# Designing an antibody Fv against LYR motif-containing protein 2

Target, LYR motif-containing protein 2: MAISRIPPAALSLKQFLQRQRVLGIYRNMLRTIRQVPDEADRKYLTDWARAEFKRNKDATNQDAIRMMITQANNHLEELQKSLALARS

Starting heavy chain (HC) and light chain (LC), each numbered sequentially: VH: EVQLVQSGAEVKKPGSSVKVSCKASGGTISGYIISWVRQAPGQGLEWMGGIFPIYGEINYAQKFQGRVTITADESTSTAYMELSSLRSEDTAVYYCARITVDINNAIDSWGQGTLVTVSS VL: NFMLTQPHSVSESPGKTVTISCTRSSGSIAILSIYWYQQRPGSAPTTVIYRNSNRPSGVPDRFSGSIDSSSNSASLTISGLKTEDEADYYCQSYFFGVDNGVFGGGTKLTVL

Structure prediction before any mutation:
């Protein structure tokens, strides 16, 4: 059977705004990680954050993307709390 | 509420493999991390690895890299851990644990444990 | 690469308070999320503290967790000790994702 080529659909406005939100979260996370004092901890967290961003960027399942966003926000908040606690 | 039910105890010879199952009863593994932890007799807890099926993310502790394989079947709500090239020091109780990822990243359920005995 | 060090054993009388420490060998404890597990003999572990100081539903409020940056340690405190609290207690650090969780060596609590 011959297979027709279907061009990929353009991002909807909703998908575009979701992608921009994800980019903002990961940028903020990388900025926050720079405040971590230990070099080994910074490297671990940086590597993790970049891998998470790549997995989100490659994801096509909307439930997975939503969960990734929720998880990224939770990690960012927890890291910010942990850094505030470390300075006190 | 959610129960993680593990497969039964196994006796294995050195050099063989064991595959332990972990089924979520009354719940799902979709959207959760499934972690594997073992405990040798008289010893503490030791993390082996974990899987986050919806991400397609799998990680192994360095100590077990190359010998452990962790998989999941979301359709049956079951995770698996396979340990190969068994040695006597692999005698342990093997636990699975389900990790909530939405709010707390906390273990919300532990399996009952699976005793694996490696002897000649 | 770090270790979490716990005392091997602690003991205390019923009704009293005990504190079990969990010290990070390198790097700040404050950037970790610390979890505490109770394991009675012959049983699977159960979670008594998650994310430093939170209790799962069903865990009595006499169990509490804290972080002390100056000693670079986390602590599990059990007040009003009961004989049923006699168990092994483990701390665990958890970063993110499915990546490695470092466990402490465990502390055997005896209630005399």
């Amino acid at each position: 059977m011959a297979i027709s080529r279907i061009p990929p659909a353009a991002l909807s406005l909703k998908q575009f705004l979701q992608r921009q939100r994800v980019l903002g979260i990961y940028r903020n996370m990388l900025r926050t990680i720079r405040q971590v004092p230990d070099e080994a901890d910074r490297k671990y967290l940086t590597d993790w954050a970049r891998a998470e961003f790549k997995r989100n960027k490659d994801a096509t399942n909307q439930d997975a993307i939503r969960m990734m966003i929720t998880q990224a926000n939770n990690h960012l908040e927890e890291l910010q709390k942990s850094l505030a606690l470390a300075r006190s | 509420e959610v129960q993680l039910v593990q497969s039964g105890a196994e006796v294995k010879k050195p050099g063989s493999s064991v595959k332990v199952s972990c089924k979520a009863s009354g719940g799902t593994i979709s959207g959760y991390i499934i972690s594997w932890v073992r405990q040798a007799p008289g010893q503490g807890l030791e993390w082996m690895g974990g899987i986050f099926p919806i991400y397609g993310e799998i990680n192994y502790a360095q100590k077990f890299q190359g010998r452990v394989t962790i998989t999941a079947d979301e359709s049956t709500s079951t995770a698996y851990m396979e340990l190969s090239s068994l040695r006597s020091e692999d005698t342990a109780v093997y636990y699975c644990a389900r990790i909530t990822v939405d709010i707390n990243n906390a273990i919300d359920s532990w399996g009952q444990g699976t005793l694996v005995t490696v002897s000649s | 690469n770090f270790m979490l060090t716990q005392p091997h054993s602690v003991s205390e009388s019923p009704g009293k308070t005990v504190t079990i420490s969990c010290t990070r060998s390198s790097g700040s404890i404050a950037i970790l999320s610390i979890y505490w597990y109770q394991q009675r003999p012959g049983s699977a572990p159960t979670t008594v503290i998650y994310r430093n100081s939170n209790r799962p539903s069903g865990v009595p409020d006499r169990f509490s967790g804290s972080i002390d940056s100056s000693s670079n340690s986390a602590s599990l405190t059990i007040s009003g000790l009961k004989t049923e609290d006699e168990a092994d207690y483990y701390c665990q650090s958890y970063f993110f994702g499915v990546d490695n969780g470092v466990f402490g060596g465990g502390t055997k609590l005896t209630v005399l």

All structures and binding outcomes here are computed predictions, not measurements.

## 1. What does HC E57T do?

The variant ranks about level with the starting design, which remains the parent, the best design so far. In CDR-H2, HC Glu57 forms a salt bridge with target Arg55 but also lies near the negative charge of target Glu52. Threonine, shorter and neutral, only grazes Arg55. Losing an attraction and a repulsion together may leave the balance unchanged.

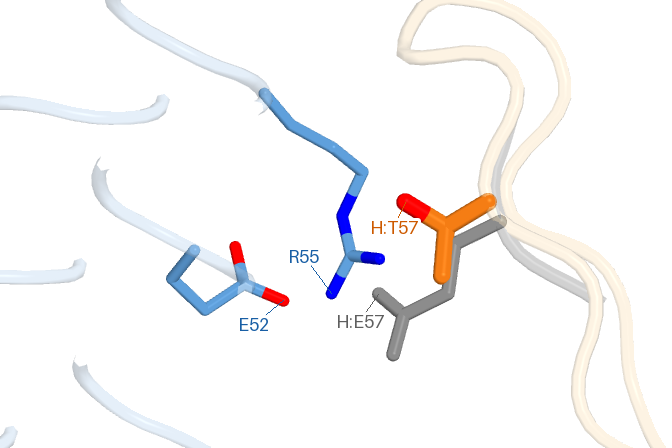
HC E57T beside target Glu52 and Arg55, with the old side chain gray, the new one orange and target residues blue. These views use one predicted model apiece and draw its polar contacts as dashes; the text goes by what most predictions agree on, which may be fewer bonds.

## 2. How do HC E57T, LC A30V and LC D99E fare together?

Predicted binding is essentially unchanged, and the parent stays. HC Thr57 rests against target Arg55 without a salt bridge. In CDR-L1, LC Val30 keeps alanine's backbone hydrogen bond to target Ser82 and packs against Ser82 and Ala86. In CDR-L3, the longer LC Glu99 loses aspartate's hydrogen bond to target Tyr44. Gains and losses may cancel, or each may be small.

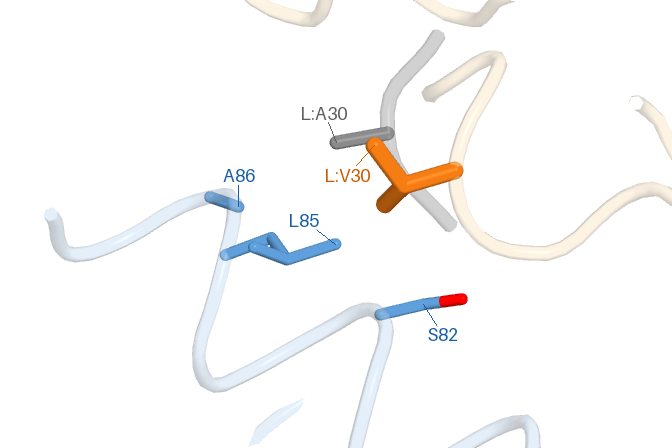
LC A30V with target Ser82, Leu85 and Ala86.

## 3. What happens with HC V101P?

It ranks about the same as the parent and is not kept. HC Val101 in CDR-H3 sits against target Met67 and Gln71, whereas proline only brushes Gln71 and His75. Target Gln71 changes partners, losing its hydrogen bond to HC Asn105 while gaining one to HC Tyr55 and contact with HC Phe52. These new contacts may offset the lost ones.

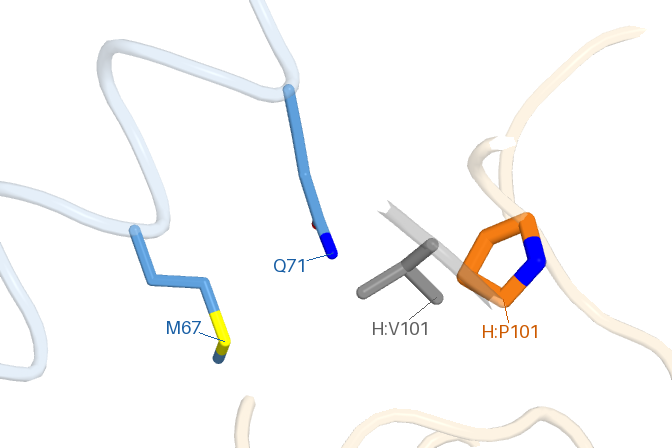
HC V101P with target Met67 and Gln71.

## 4. How does LC N100R affect the design?

This change is predicted to boost binding, and the variant becomes the parent. LC Asn100 in CDR-L3 has no consistent contact with the target, and arginine only just reaches target Tyr44, so direct contacts do not explain the gain. A positive charge might suit a region that includes target Asp38 and Asp41, but no new salt bridge appears.

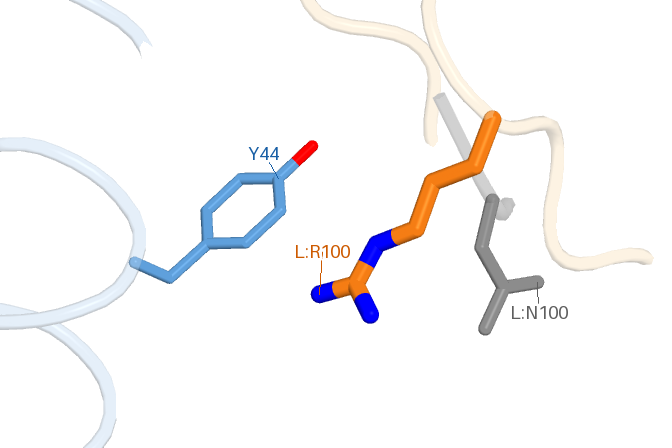
LC N100R with target Tyr44.

## 5. What follows from LC F95H?

The design ranks far lower, and the change is dropped. In the parent, LC Phe95 of CDR-L3 lies against target Leu45. With histidine, the antibody cannot be placed reliably on the target, so its contacts are unknown. A smaller, more polar ring is probably a poor partner for the hydrophobic leucine.

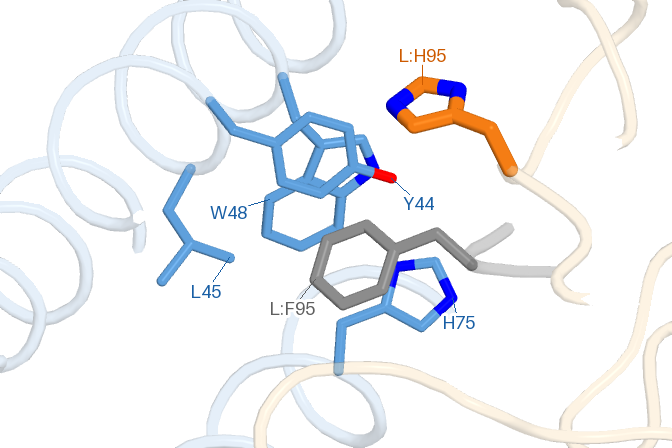
LC F95H with target Tyr44, Leu45, Trp48 and His75.

## 6. What does LC F95D do at that position?

Aspartate is expected to reduce affinity sharply, so phenylalanine stays. Again, no dependable model of the complex emerges. The change removes the ring that covers target Leu45 and introduces a charge that is costly to shield from water. Repulsion from nearby target Asp41 could add to the penalty.

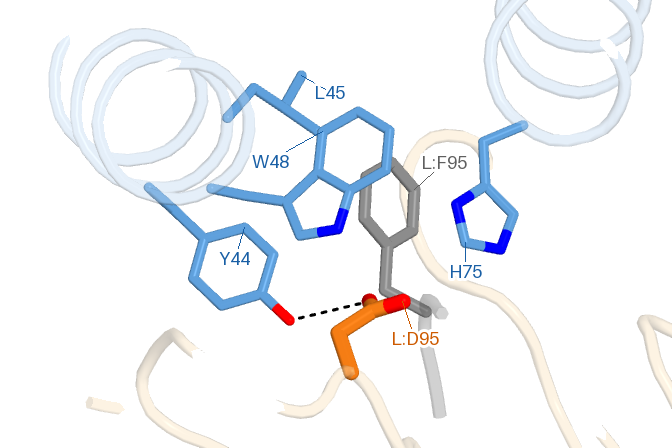
LC F95D with target Tyr44, Leu45, Trp48 and His75.

## 7. How does LC I31L compare with the parent?

It ranks lower and is set aside. LC Ile31 in CDR-L1 touches target Asp41, and leucine keeps that contact while adding Ser82. Elsewhere, LC Ala30 gains contact with target Leu85, but LC Arg51 now lies near target Lys81, another positive charge. That repulsion or leucine's different branching may be responsible, though the contacts give no clear answer.

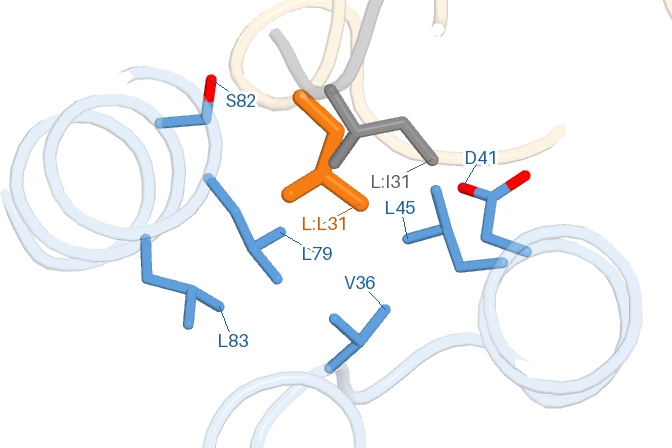
LC I31L with target Val36, Asp41, Leu45, Leu79, Ser82 and Leu83.

## 8. What comes of combining LC S33P, F95Y and F96L?

Expected affinity holds about steady, and the parent is retained. LC position 33 makes no lasting target contact as either serine or proline. LC Tyr95 keeps the contact with target Leu45, adds Tyr44 and Trp48, and forms a backbone hydrogen bond to Tyr44. LC Leu96 meets target Trp48 and His75, as phenylalanine does.

The antibody also shifts on the target. Among other adjustments, HC Phe52 gains contact with target Arg55, while HC Tyr55 loses its hydrogen bond to target Glu52. With so much rearranged, none of these changes can be assumed neutral alone.

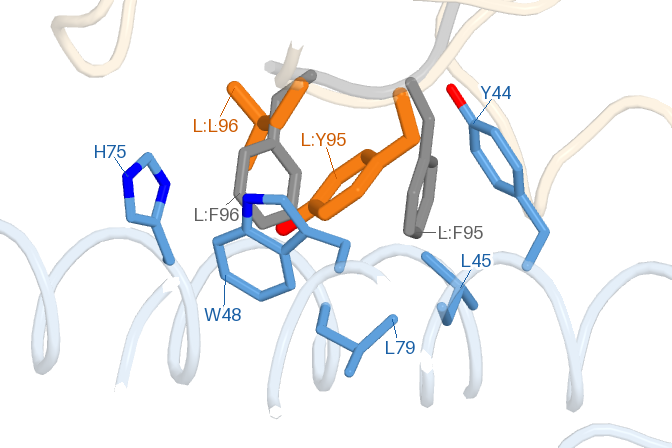
LC F95Y and F96L with target Tyr44, Leu45, Trp48, His75 and Leu79, the old binder overlaid on the new pose.

## 9. Where do LC G27V, I31L and R51T leave the design?

Together they are predicted to diminish binding greatly, and none is kept. In the parent, LC Gly27 of CDR-L1 skims target Asp38 and Asp41, LC Ile31 touches Asp41, and LC Arg51 of CDR-L2 forms a salt bridge with target Glu78. The variant has no trustworthy bound arrangement. Threonine cannot supply that salt bridge, valine may crowd or restrict the loop, and I31L already ranks lower alone, so any of them could contribute.

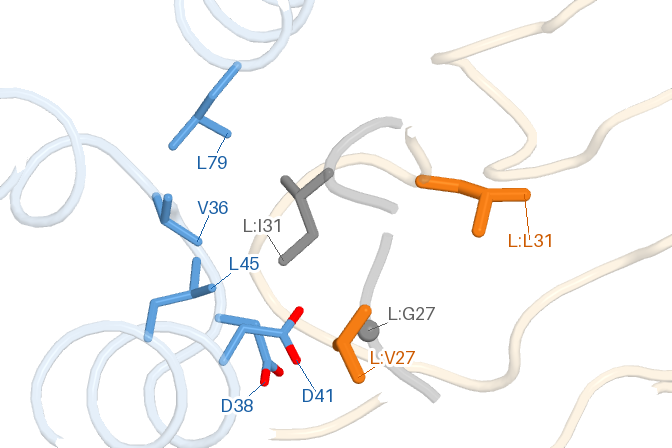
LC I31L and G27V with target Val36, Asp38, Asp41, Leu45 and Leu79, the variant overlaid on the parent's pose.

## 10. What is the effect of HC V101Y with LC G97V and D99I?

This combination ranks lower, leaving the parent in place. HC Tyr101 keeps the contact with target Gln71 and forms a hydrogen bond to Glu52, but gives up Met67. HC Tyr55 also stops packing against Glu52. In CDR-L3, LC Val97 gains contact with target Trp48, while LC Ile99 loses aspartate's hydrogen bond to Tyr44. The losses apparently outweigh the gains, although this step cannot show which matters most.

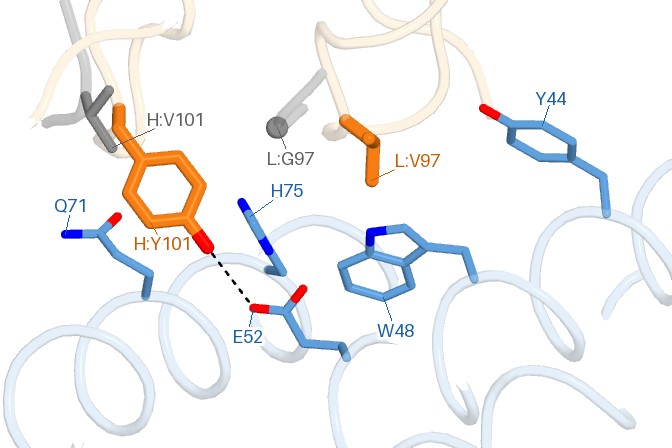
HC V101Y and LC G97V with target Tyr44, Trp48, Glu52, Gln71 and His75, the old binder overlaid on the new pose.

## 11. How does LC F95Y behave alone?

By itself, tyrosine is expected to reduce affinity, and it is not adopted. It forms a hydrogen bond to target Asp41 and leans on Tyr44, but loses phenylalanine's packing against Leu45. In step 8, where the ranking holds, tyrosine keeps that packing. Taken with the histidine and aspartate results, this suggests that hydrophobic contact with Leu45 is worth more than an added polar bond.

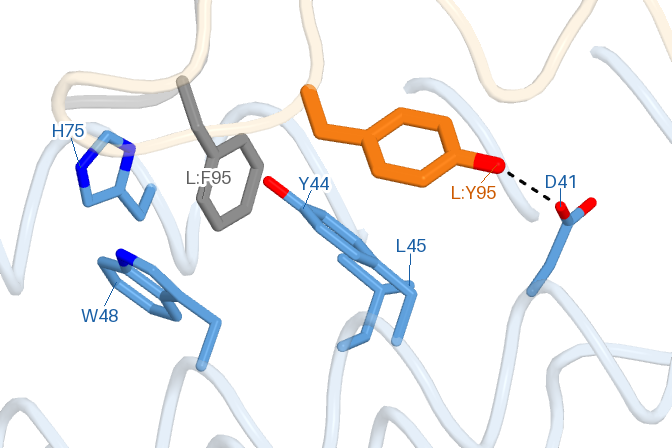
LC F95Y with target Asp41, Tyr44, Leu45, Trp48 and His75.

## 12. What do HC E57K, D102L and N105Y do together?

The set is predicted to diminish binding and is discarded. HC Lys57 reverses the charge pattern, forming a salt bridge with target Glu52 while lying near the positive Arg55. In CDR-H3, HC Leu102 gains packing against target Met67, and HC Tyr105 keeps a hydrogen bond to Gln71 while adding one to His75. LC Ser33 gains a hydrogen bond to target Glu78, and LC Asp99 loses its bond to Tyr44. These mostly richer contacts do not readily explain the decline.

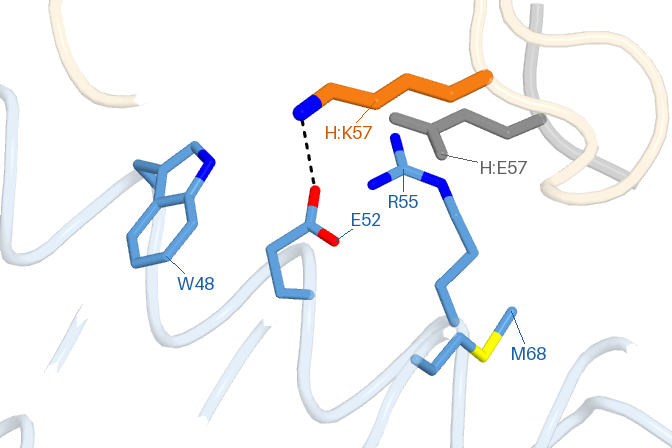
HC E57K with target Trp48, Glu52, Arg55 and Met68.

## 13. What happens with LC G27D?

The variant ranks far lower, so glycine stays. LC Gly27 lies at the edge of target Asp38 and Asp41, and with aspartate there the complex cannot be modelled with confidence. Repulsion among the acidic side chains is a plausible cause. The loop may also need glycine's small size or flexibility, which would fit the result with valine in step 9.

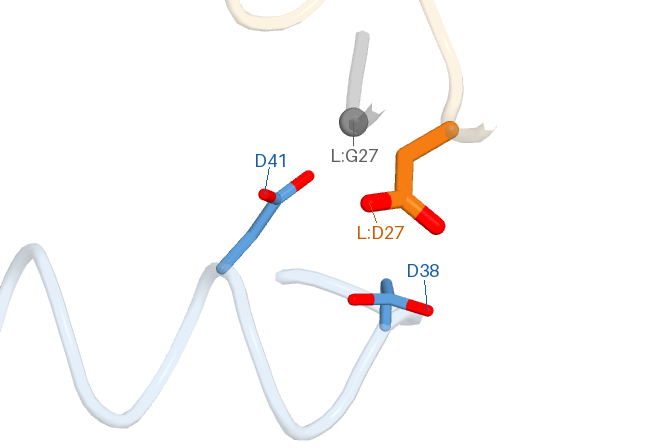
LC G27D with target Asp38 and Asp41.

## 14. How do HC G31K, Y55L and V101P fare together?

They are expected to enhance affinity greatly, and all three pass into the new parent. HC Tyr55 in CDR-H2 spreads across a mixed surface that includes target Glu52, Arg55, Ala64 and Met68, with hydrogen bonds to Glu52 and the backbone of Asn56. Leucine concentrates its packing on the nonpolar Ala64, Met67 and Met68 and makes a backbone hydrogen bond to Asn56.

Nearby, HC Phe52 gains contact with target Gln71, and HC Ile54 with target Asp63 and Met67. HC Glu57 loses its salt bridge to target Arg55, and LC Ile31 its contact with target Asp41. HC Lys31 in CDR-H1 and HC Pro101 touch the target only lightly. A closer hydrophobic fit of CDR-H2 is a plausible explanation, but this step alone cannot assign credit.

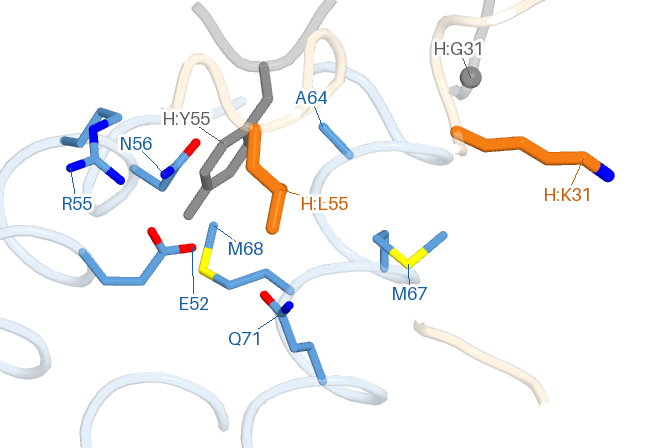
HC Y55L and G31K with target Glu52, Arg55, Asn56, Ala64, Met67, Met68 and Gln71.

## 15. What does LC A30V do by itself?

It ranks lower than the parent, and alanine is retained. Valine preserves the backbone hydrogen bond to target Ser82 and the packing against Ala86, but loses Leu85. LC Ile31 also loses contact with target Ser82, and HC Leu55 its bond to target Asn56. The branched side chain may nudge the interface out of position. In step 2, a different parent or the accompanying changes could have hidden this cost.

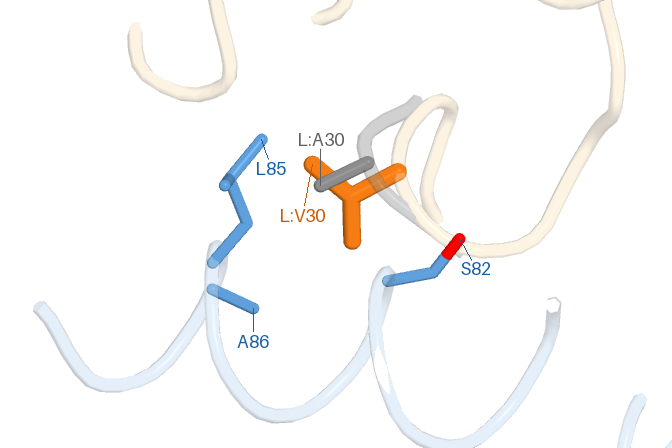
LC A30V with target Ser82, Leu85 and Ala86.

## 16. What follows from HC L55Y?

Restoring tyrosine is predicted to diminish binding sharply, so leucine stays. Tyrosine lies against target Arg55 and Met68, giving up Ala64, Met67 and the backbone hydrogen bond to Asn56. HC Phe52 also loses contact with target Gln71, and HC Glu57 its hydrogen bond to target Trp48. Because HC Lys31 and Pro101 remain, this step isolates HC Leu55 as important in this parent, probably through its fit to the nonpolar patch.

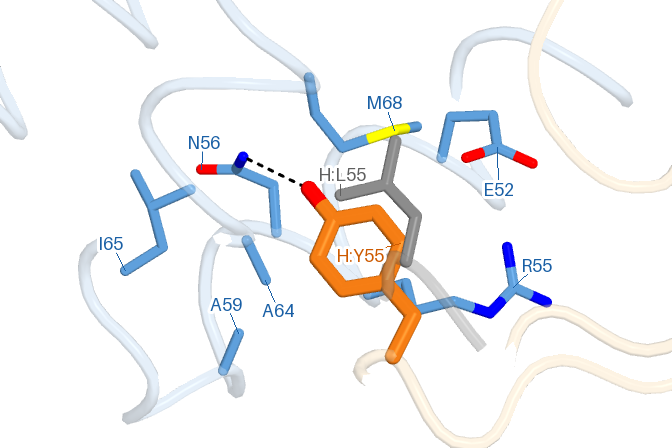
HC L55Y with target residues including Glu52, Arg55, Asn56, Ala64 and Met68.

## The resulting design

The best design comes from step 14. It carries HC G31K, Y55L and V101P together with LC N100R, ranks far higher than the start, and has a confidently predicted interface.

Final sequences: VH: EVQLVQSGAEVKKPGSSVKVSCKASGGTISKYIISWVRQAPGQGLEWMGGIFPILGEINYAQKFQGRVTITADESTSTAYMELSSLRSEDTAVYYCARITPDINNAIDSWGQGTLVTVSS VL: NFMLTQPHSVSESPGKTVTISCTRSSGSIAILSIYWYQQRPGSAPTTVIYRNSNRPSGVPDRFSGSIDSSSNSASLTISGLKTEDEADYYCQSYFFGVDRGVFGGGTKLTVL

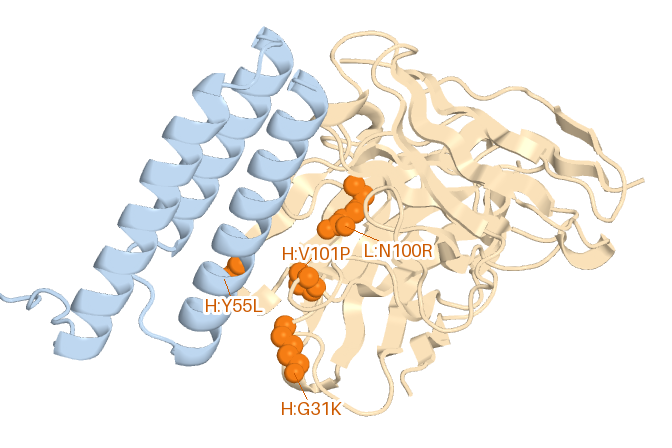
The whole final complex, with the target pale blue, the binder pale orange and side chains that differ from the start as orange spheres.

## What this target wants from a binder

The predictions favor well-fitted hydrophobic side chains on two helical patches. At target Ala64, Met67 and Met68, they prefer leucine to tyrosine at HC position 55, supported by HC Phe52 and Ile54. Around target Tyr44, Leu45, Trp48 and His75, they favor the nonpolar ring of LC Phe95, with LC Phe96 alongside.

In CDR-L1 they favor glycine at LC 27 beside the target's aspartates, a small alanine at LC 30 and isoleucine at LC 31. Arginine is preferred at LC 100 for reasons that remain unclear. The final model also has salt bridges from LC Arg24 to target Asp41 and from LC Arg51 to target Glu78, plus a hydrogen bond from LC Asp99 to target Tyr44, though none of these binder residues is tested alone.

The predictions disfavor polar or charged replacements at LC 95, an acid at LC 27, and extra bulk at HC 55 or LC 30 of the final design. At HC 57, either charge meets a like charge on the target. Added contacts often fail to raise the ranking, so the predictions favor preserving the hydrophobic fit over collecting new hydrogen bonds.